Interviewer: What surface does the nanobody cover on this target, a PIN domain-containing protein from Cyanobacteriota?

Designer: A patch of helices and their adjoining loops. The structures and outcomes here are all computational predictions, and none has been measured experimentally.

Interviewer: The target sequence is: MVDLYILDTDCVSLILYNQPQLIANTAKHQVAITIVTVQELFNGWVNRINDTSQINNLPQLYSKFWTTVKYLQTMEILDFTPEADHCLKQLLTNNPPLRKNRLQKDMRIGAIALSIGATVVTRNQKDFTQIPRLKIEDWTL

The starting nanobody, numbered sequentially rather than by an antibody scheme, is: QVQLVESGGGLVQAGGSLRLSCAASGSLADYENVGWYRQAPGKQRELVAAISLIGVIVYADSVKGRFTLSRDNAKNTVYLQMNSLKPEDTAVYYCNVKRRRHYWGQGTQVTVSS

Computed backbone of the complex, before any changes:
């Protein structure tokens, strides 16, 4: 059985820009992202494209969005399963401070990881270390 | 299923040059990353150079300024031009592409003699 590593949303940008420690580590391990990361990336582009100050920049914005779509086709993407949902509800019930709106996407990623025993790869250890029993690594060091 | 065939390795004296080639059976434009890794005897495989889906190229610090990665999408081939070779560059060089998982070539030996 091979350990599975879940890259958080910020790691996607680092891979695209070839951060050397990160891409070397992906060659050694089984990696995936989650559907929550897909959501975050799409929300980012939708928000930029809908920003009226960007009306004269649409070709560039849509080109970058299209590149994001192509990149996601190269990734293993994990679903938010009923098992992950159960983990999330237990996590938030038992840890009320983690209910903050700004943390919810990270809590969903962490819940997926907990539900399958995966390790989260992130540079944002501050938010993820608040999740009990979650294994966390930073592949940029 | 991806097939990668490396060529261009060999024996060369220090200060010399080699050009490695890797022909892929599929379109290189479909891969998140394309590049070269190397493994010296008794050491872990290490990144040498890679190009991302968005065209960003990275080099290991030990090869910057001496090695140049390039690709020809029409030929589905990636190249590593290795100049000013040193004995510590001696290794098996592996072509690598990534789509969901990493695919590796068979390796080509590069030996740099002093």
């Amino acid at each position: 059985m091979v350990d599975l590593y879940i890259l958080d949303t910020d790691c996607v940008s680092l891979i695209l820009y070839n951060q050397p420690q990160l891409i070397a580590n992906t060659a050694k391990h089984q990696v995936a992202i989650t559907i929550v990361t897909v959501q975050e990336l799409f929300n980012g582009w939708v928000n930029r494209i809908n920003d009226t100050s960007q009306i004269n920049n649409l070709p560039q914005l849509y080109s970058k969005f299209w590149t994001t779509v192509k990149y996601l086709q190269t990734m293993e993407i994990l679903d938010f399963t009923p098992e992950a949902d159960h983990c999330l509800k237990q996590l938030l019930t038992n840890n009320p401070p983690l209910r903050k709106n700004r943390l919810q996407k990270d809590m969903r990623i962490g819940a997926i990881a907990l539900s399958i025993g995966a390790t989260v790869v992130t540079r944002n250890q501050k938010d993820f270390t608040q999740i009990p029993r979650l294994k966390i690594e930073d592949w940029t060091l | 299923q991806v097939q990668l065939v490396e060529s261009g390795g060999g024996l060369v004296q220090a200060g010399g040059s080699l050009r490695l080639s890797c022909a892929a059976s599929g379109s290189l434009a479909d891969y998140e990353n394309v590049g070269w890794y190397r493994q010296a005897p008794g050491k872990q495989r290490e990144l040498v150079a890679a190009i991302s889906l968005i065209g960003v190229i990275v080099y290991a610090d030990s090869v910057k300024g001496r090695f140049t990665l390039s690709r020809d999408n029409a030929k589905n081939t990636v190249y590593l031009q290795m100049n000013s070779l040193k004995p510590e560059d001696t290794a098996v060089y592996y072509c690598n592409v990534k789509r969901r998982r990493h695919y590796w070539g068979q390796g080509t030996q590069v030996t740099v003699s002093s």

Each mutant modifies the incumbent, the best binder so far. What does Y31->H do in CDR1?

Designer: The starting design has no reliable pose, so Y31 has no assignable partners. The mutant scores below it and is equally hard to place, leaving no contacts to explain the difference.

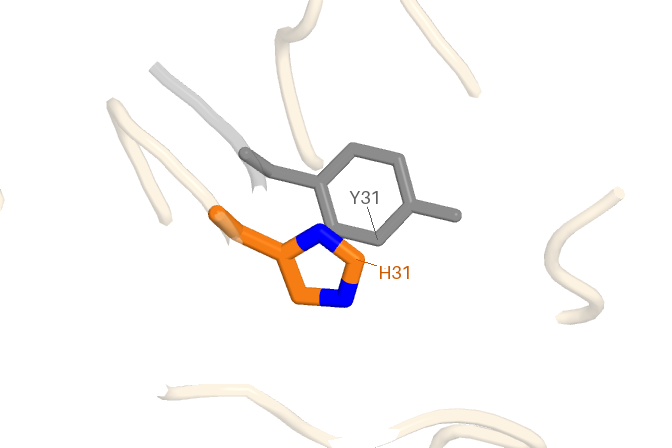
Y31->H, with no target residue near enough to draw; close-ups show old side chains gray, new ones orange and target residues blue. Dashes in these pictures mark polar contacts in a single prediction; the description keeps to bonds found in a majority of the models.

Interviewer: And E32->Q next door?

Designer: E32 likewise has no assignable partners. Predicted affinity rises, making this the incumbent. A pose emerges with Q32 against the target's I15, Y71 and T74, hydrogen-bonding to T74. A neutral amide may be easier to bury there than a charge.

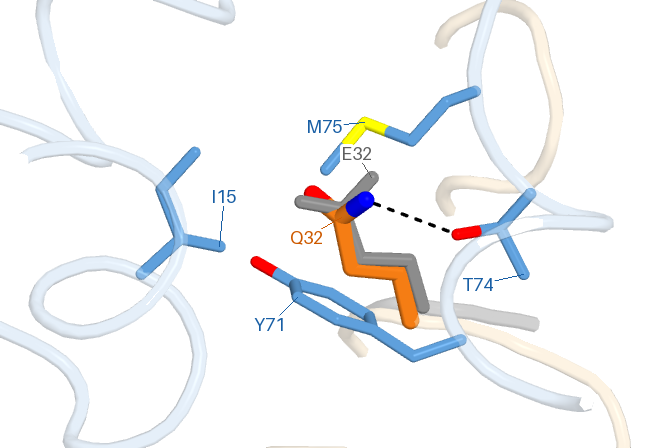
E32->Q beside the target's I15, Y71, T74 and M75.

Interviewer: What about Q32->E + N33->L?

Designer: Q32 has the contacts just described, while N33 grazes the target's I15, N18 and I23. The pair is predicted to stabilize the complex greatly and is carried forward.

The pose shifts. E32 lies against the target's T74 and M75, and L33 and framework L47 against its A27, whose backbone bonds to framework Y37. Binder I54 moves from the target's Y17 to N18, and hydrogen bonds to its L16 and N18 disappear. Only L33 now differs from the start, so leucine earns the credit, probably by favoring nonpolar packing around A27.

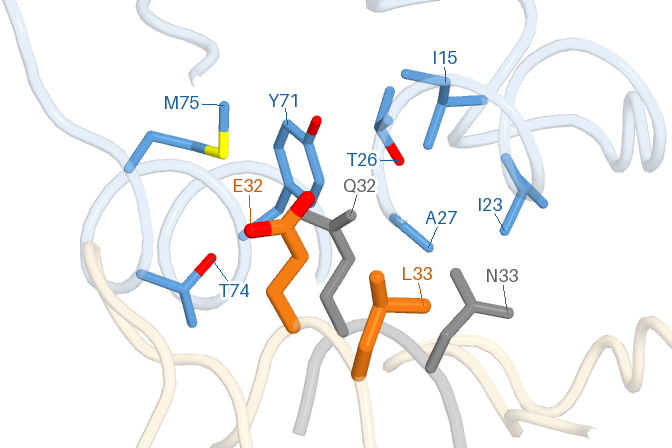
Q32->E + N33->L among target residues including I23, A27, T74 and M75.

Interviewer: In CDR3, what happens with R100->G?

Designer: R100 hydrogen-bonds to the backbone of the target's Q73, rests on M75 and pairs backbone to backbone with T74. Predicted affinity falls sharply. Glycine keeps only the backbone pairing, and binder K98 loses its bond to the target's T26. The long side chain seems to anchor the loop.

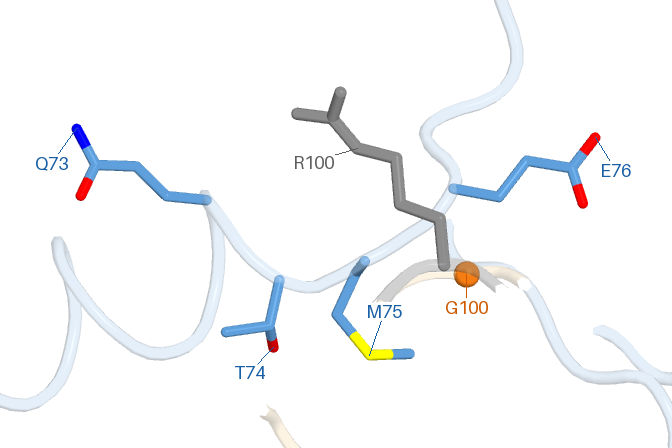
R100->G near the target's Q73, T74, M75 and E76.

Interviewer: And R100->D?

Designer: This replaces the same arginine, with its three partners, and scores far below the incumbent. Aspartate merely brushes the target's T74, and the binder's K98 again lets go of T26. Like glycine, it presumably lacks both the reach and the hydrogen-bond donors that arginine supplies.

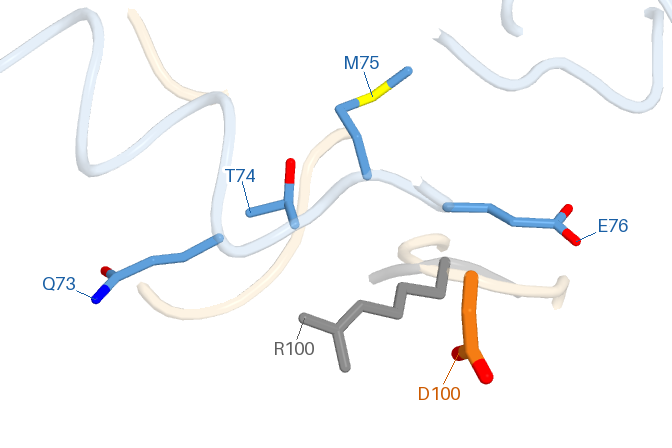
R100->D near the target's Q73, T74, M75 and E76.

Interviewer: How does S52->G + R99->S fare?

Designer: S52, in CDR2, touches the target's I23, while R99 bonds to the backbone of its Q73 and leans on T74. The mutant underperforms badly in silico and has no dependable pose. Trimming both side chains may remove support at two separate spots, but neither can be blamed individually.

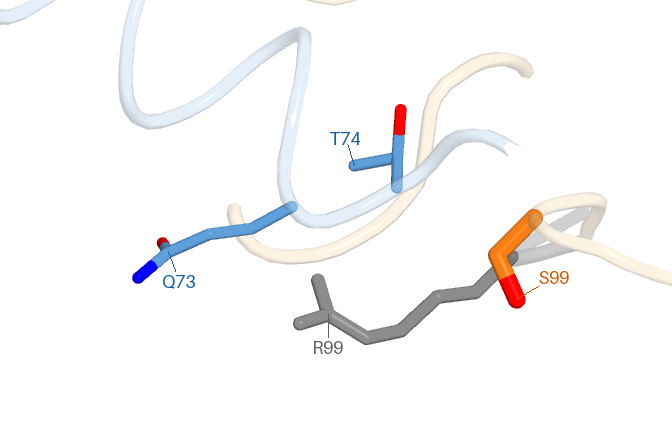
R99->S beside the target's Q73 and T74.

Interviewer: What does H102->F do?

Designer: H102, in CDR3, hardly reaches the target's A27. The mutant outperforms the incumbent in silico and replaces it. Phenylalanine settles against the target's A27 and H29, while binder K98 gains a bond to the H29 backbone and the R100 backbone gains one to Q30. A nonpolar ring plausibly seats the whole loop better.

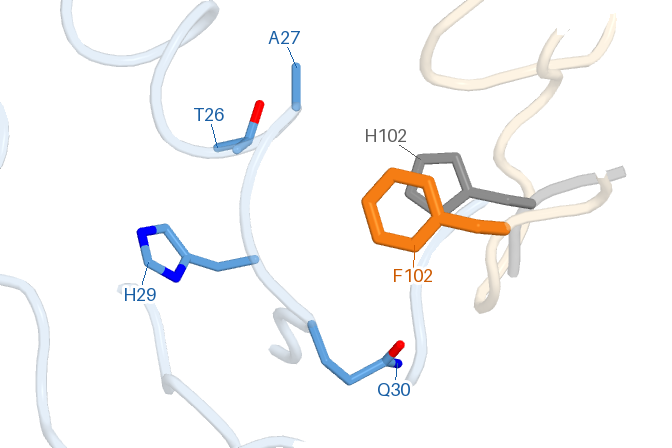
H102->F beside the target's T26, A27, H29 and Q30.

Interviewer: And L53->V + R99->Q?

Designer: L53, in CDR2, lies on the target's K70 and Y71, and R99 engages its Q73 and T74. Together the changes are predicted to destabilize the complex severely. Valine touches Y71 and T74 instead, and glutamine keeps T74 but not the Q73 bond. Binder S52 and I54 also lose packing, and R100 its backbone pairing. Shorter side chains may loosen both loops, though their effects cannot be separated.

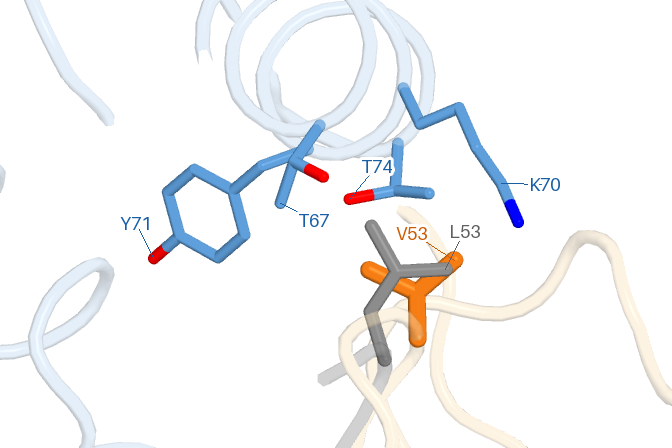
L53->V among the target's T67, K70, Y71 and T74.

Interviewer: What does E32->Q do in this background?

Designer: E32 now rests on the target's M75. Predicted affinity falls. Glutamine contacts the target's T74 and bonds to its backbone, but leaves M75. The same change helped before L33 arrived, so the preference here probably depends on the pose.

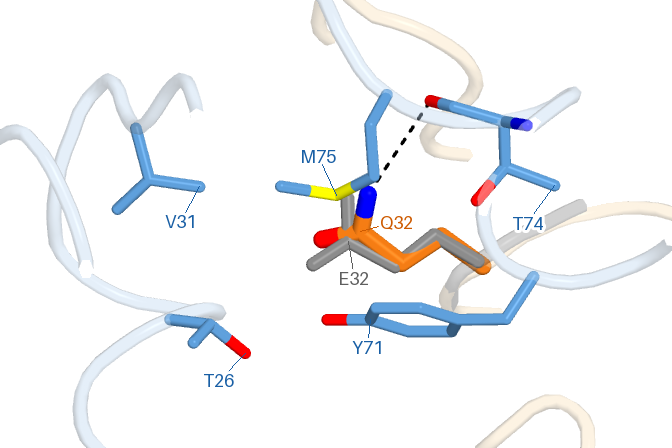
E32->Q near target residues including Y71, T74 and M75.

Interviewer: How about D30->F in CDR1?

Designer: D30 only skims the target's T74. The mutant scores about level with the incumbent, which stays. The ring meets the target's Q73, while binder S52 loses contact with I23, so gain and loss may cancel.

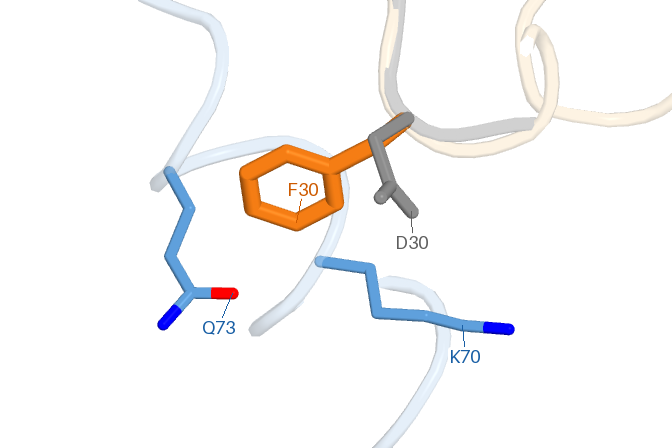
D30->F near the target's K70 and Q73.

Interviewer: And R101->Q in CDR3?

Designer: R101 has only a glancing contact with the target's Q30. Predicted affinity is essentially unchanged, and the incumbent remains. Glutamine is just as peripheral, suggesting the charge contributes little.

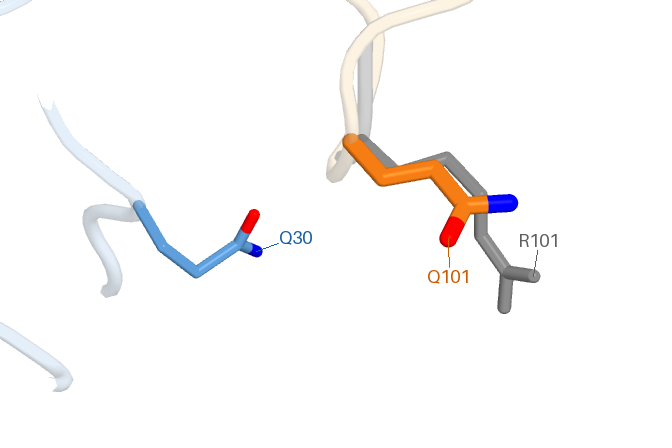
R101->Q beside the target's Q30.

Interviewer: What happens with K98->R?

Designer: K98, in CDR3, hydrogen-bonds to the backbone at the target's T26 and H29. The change is predicted to destabilize the complex. Arginine keeps both bonds and adds packing and another bond with T26, and binder E32 and V56 gain contacts too. However, F102 leaves the target's A27, and R100 loses its bond to Q30. The bulkier tip may displace its neighbors.

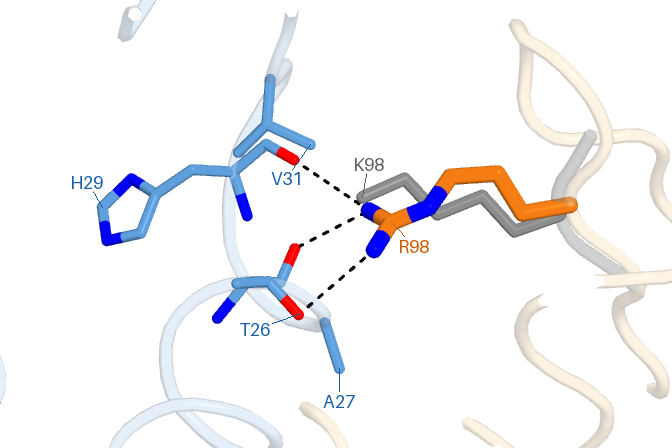
K98->R among the target's T26, A27, H29 and V31.

Interviewer: What about F102->K?

Designer: F102 sits against the target's A27 and H29. This mutant scores below the incumbent. Lysine bonds to the A27 backbone but gives up the ring's packing, and binder R100 loses its bond to the target's Q30. One polar contact apparently cannot replace a broad nonpolar face.

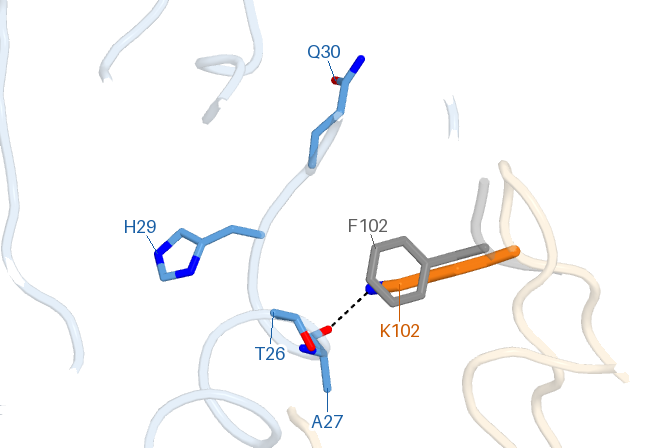
F102->K beside the target's T26, A27, H29 and Q30.

Interviewer: And S52->I?

Designer: The serine touches the target's I23. Predicted affinity falls steeply, and the binder can no longer be placed with confidence. A large branched side chain may not fit, although there are no contacts to confirm that.

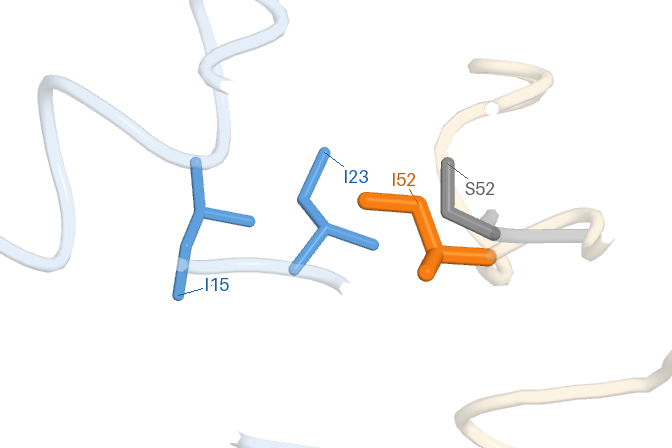
S52->I near the target's I15 and I23.

Interviewer: How does V58->S fare in CDR2?

Designer: V58 nestles against the target's P20, I23 and A24. Serine underperforms by a wide margin in silico. It retains only A24, and binder V56 picking up P20 does not compensate. A small polar group probably covers this hydrophobic patch poorly.

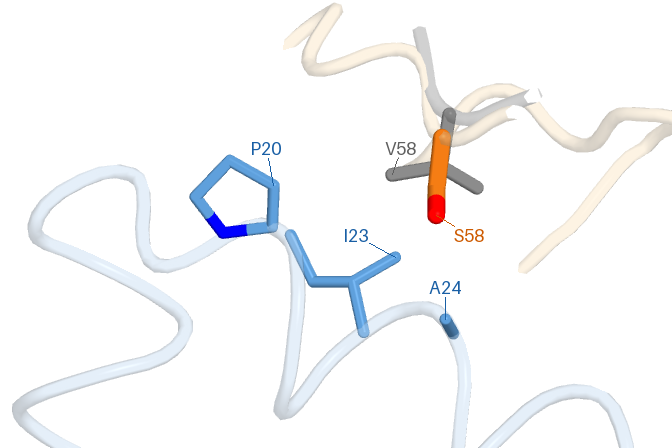
V58->S beside the target's P20, I23 and A24.

Interviewer: What does F102->Y do?

Designer: It adds a hydroxyl to the ring lying on the target's A27 and H29. The mutant scores far below the incumbent. Yet tyrosine keeps that packing and bonds to the target's backbone at T26, A27 and H29, so the contacts don't explain the loss. Burying the hydroxyl may cost more than those bonds return.

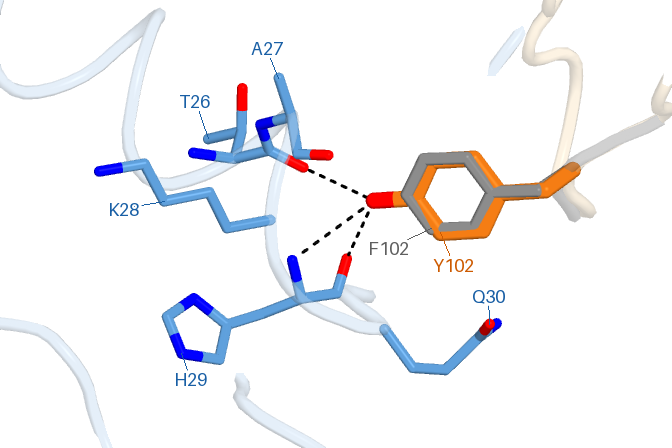
F102->Y beside the target's T26, A27, K28, H29 and Q30.

Interviewer: And R101->S?

Designer: The arginine just brushes the target's Q30. Predicted affinity holds about steady, so the incumbent stays. Serine also makes only marginal contact there, which, like the glutamine result, suggests a tolerant position.

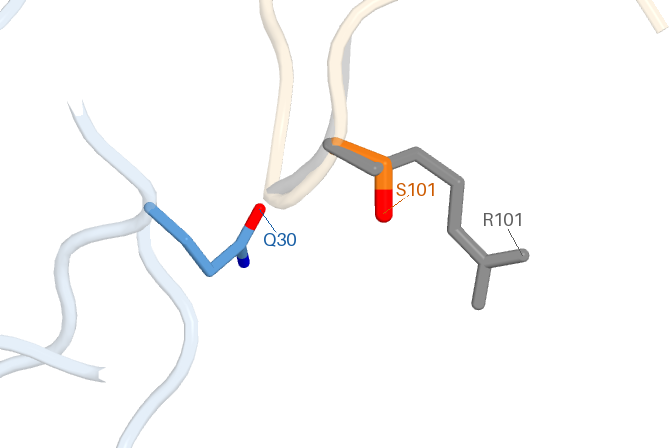
R101->S beside the target's Q30.

Interviewer: Which design comes out best?

Designer: The one carrying N33->L + H102->F, which has a confident modeled interface and scores far above the start: QVQLVESGGGLVQAGGSLRLSCAASGSLADYELVGWYRQAPGKQRELVAAISLIGVIVYADSVKGRFTLSRDNAKNTVYLQMNSLKPEDTAVYYCNVKRRRFYWGQGTQVTVSS

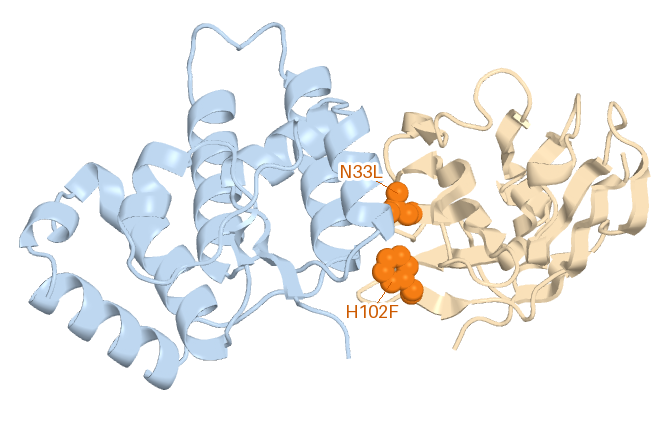
The final complex, with the target pale blue, the binder pale orange and side chains that differ from the start as orange spheres.

Interviewer: What does this target want from a binder?

Designer: The predictions favor nonpolar cover for the target's A27, from binder L33 and F102, backed by framework Y37 and L47. They also favor hydrophobic V58 on the target's P20, I23 and A24, with the small S52 nearby.

In CDR3, they favor long basic side chains that reach the target's backbone: K98 for T26 and H29, and R100 for Q73 while it rests on M75. Binder E32 suits M75 in this pose. L53 and R99 look worth keeping, though they change only in paired mutants. Positions 30 and 101 appear permissive.

The models argue against bulk at binder position 52, serine at 58, arginine at 98, short residues at 100 and polar groups at 102. Extra hydrogen bonds alone do not reliably raise predicted affinity here, so each should be weighed against the packing it might disturb.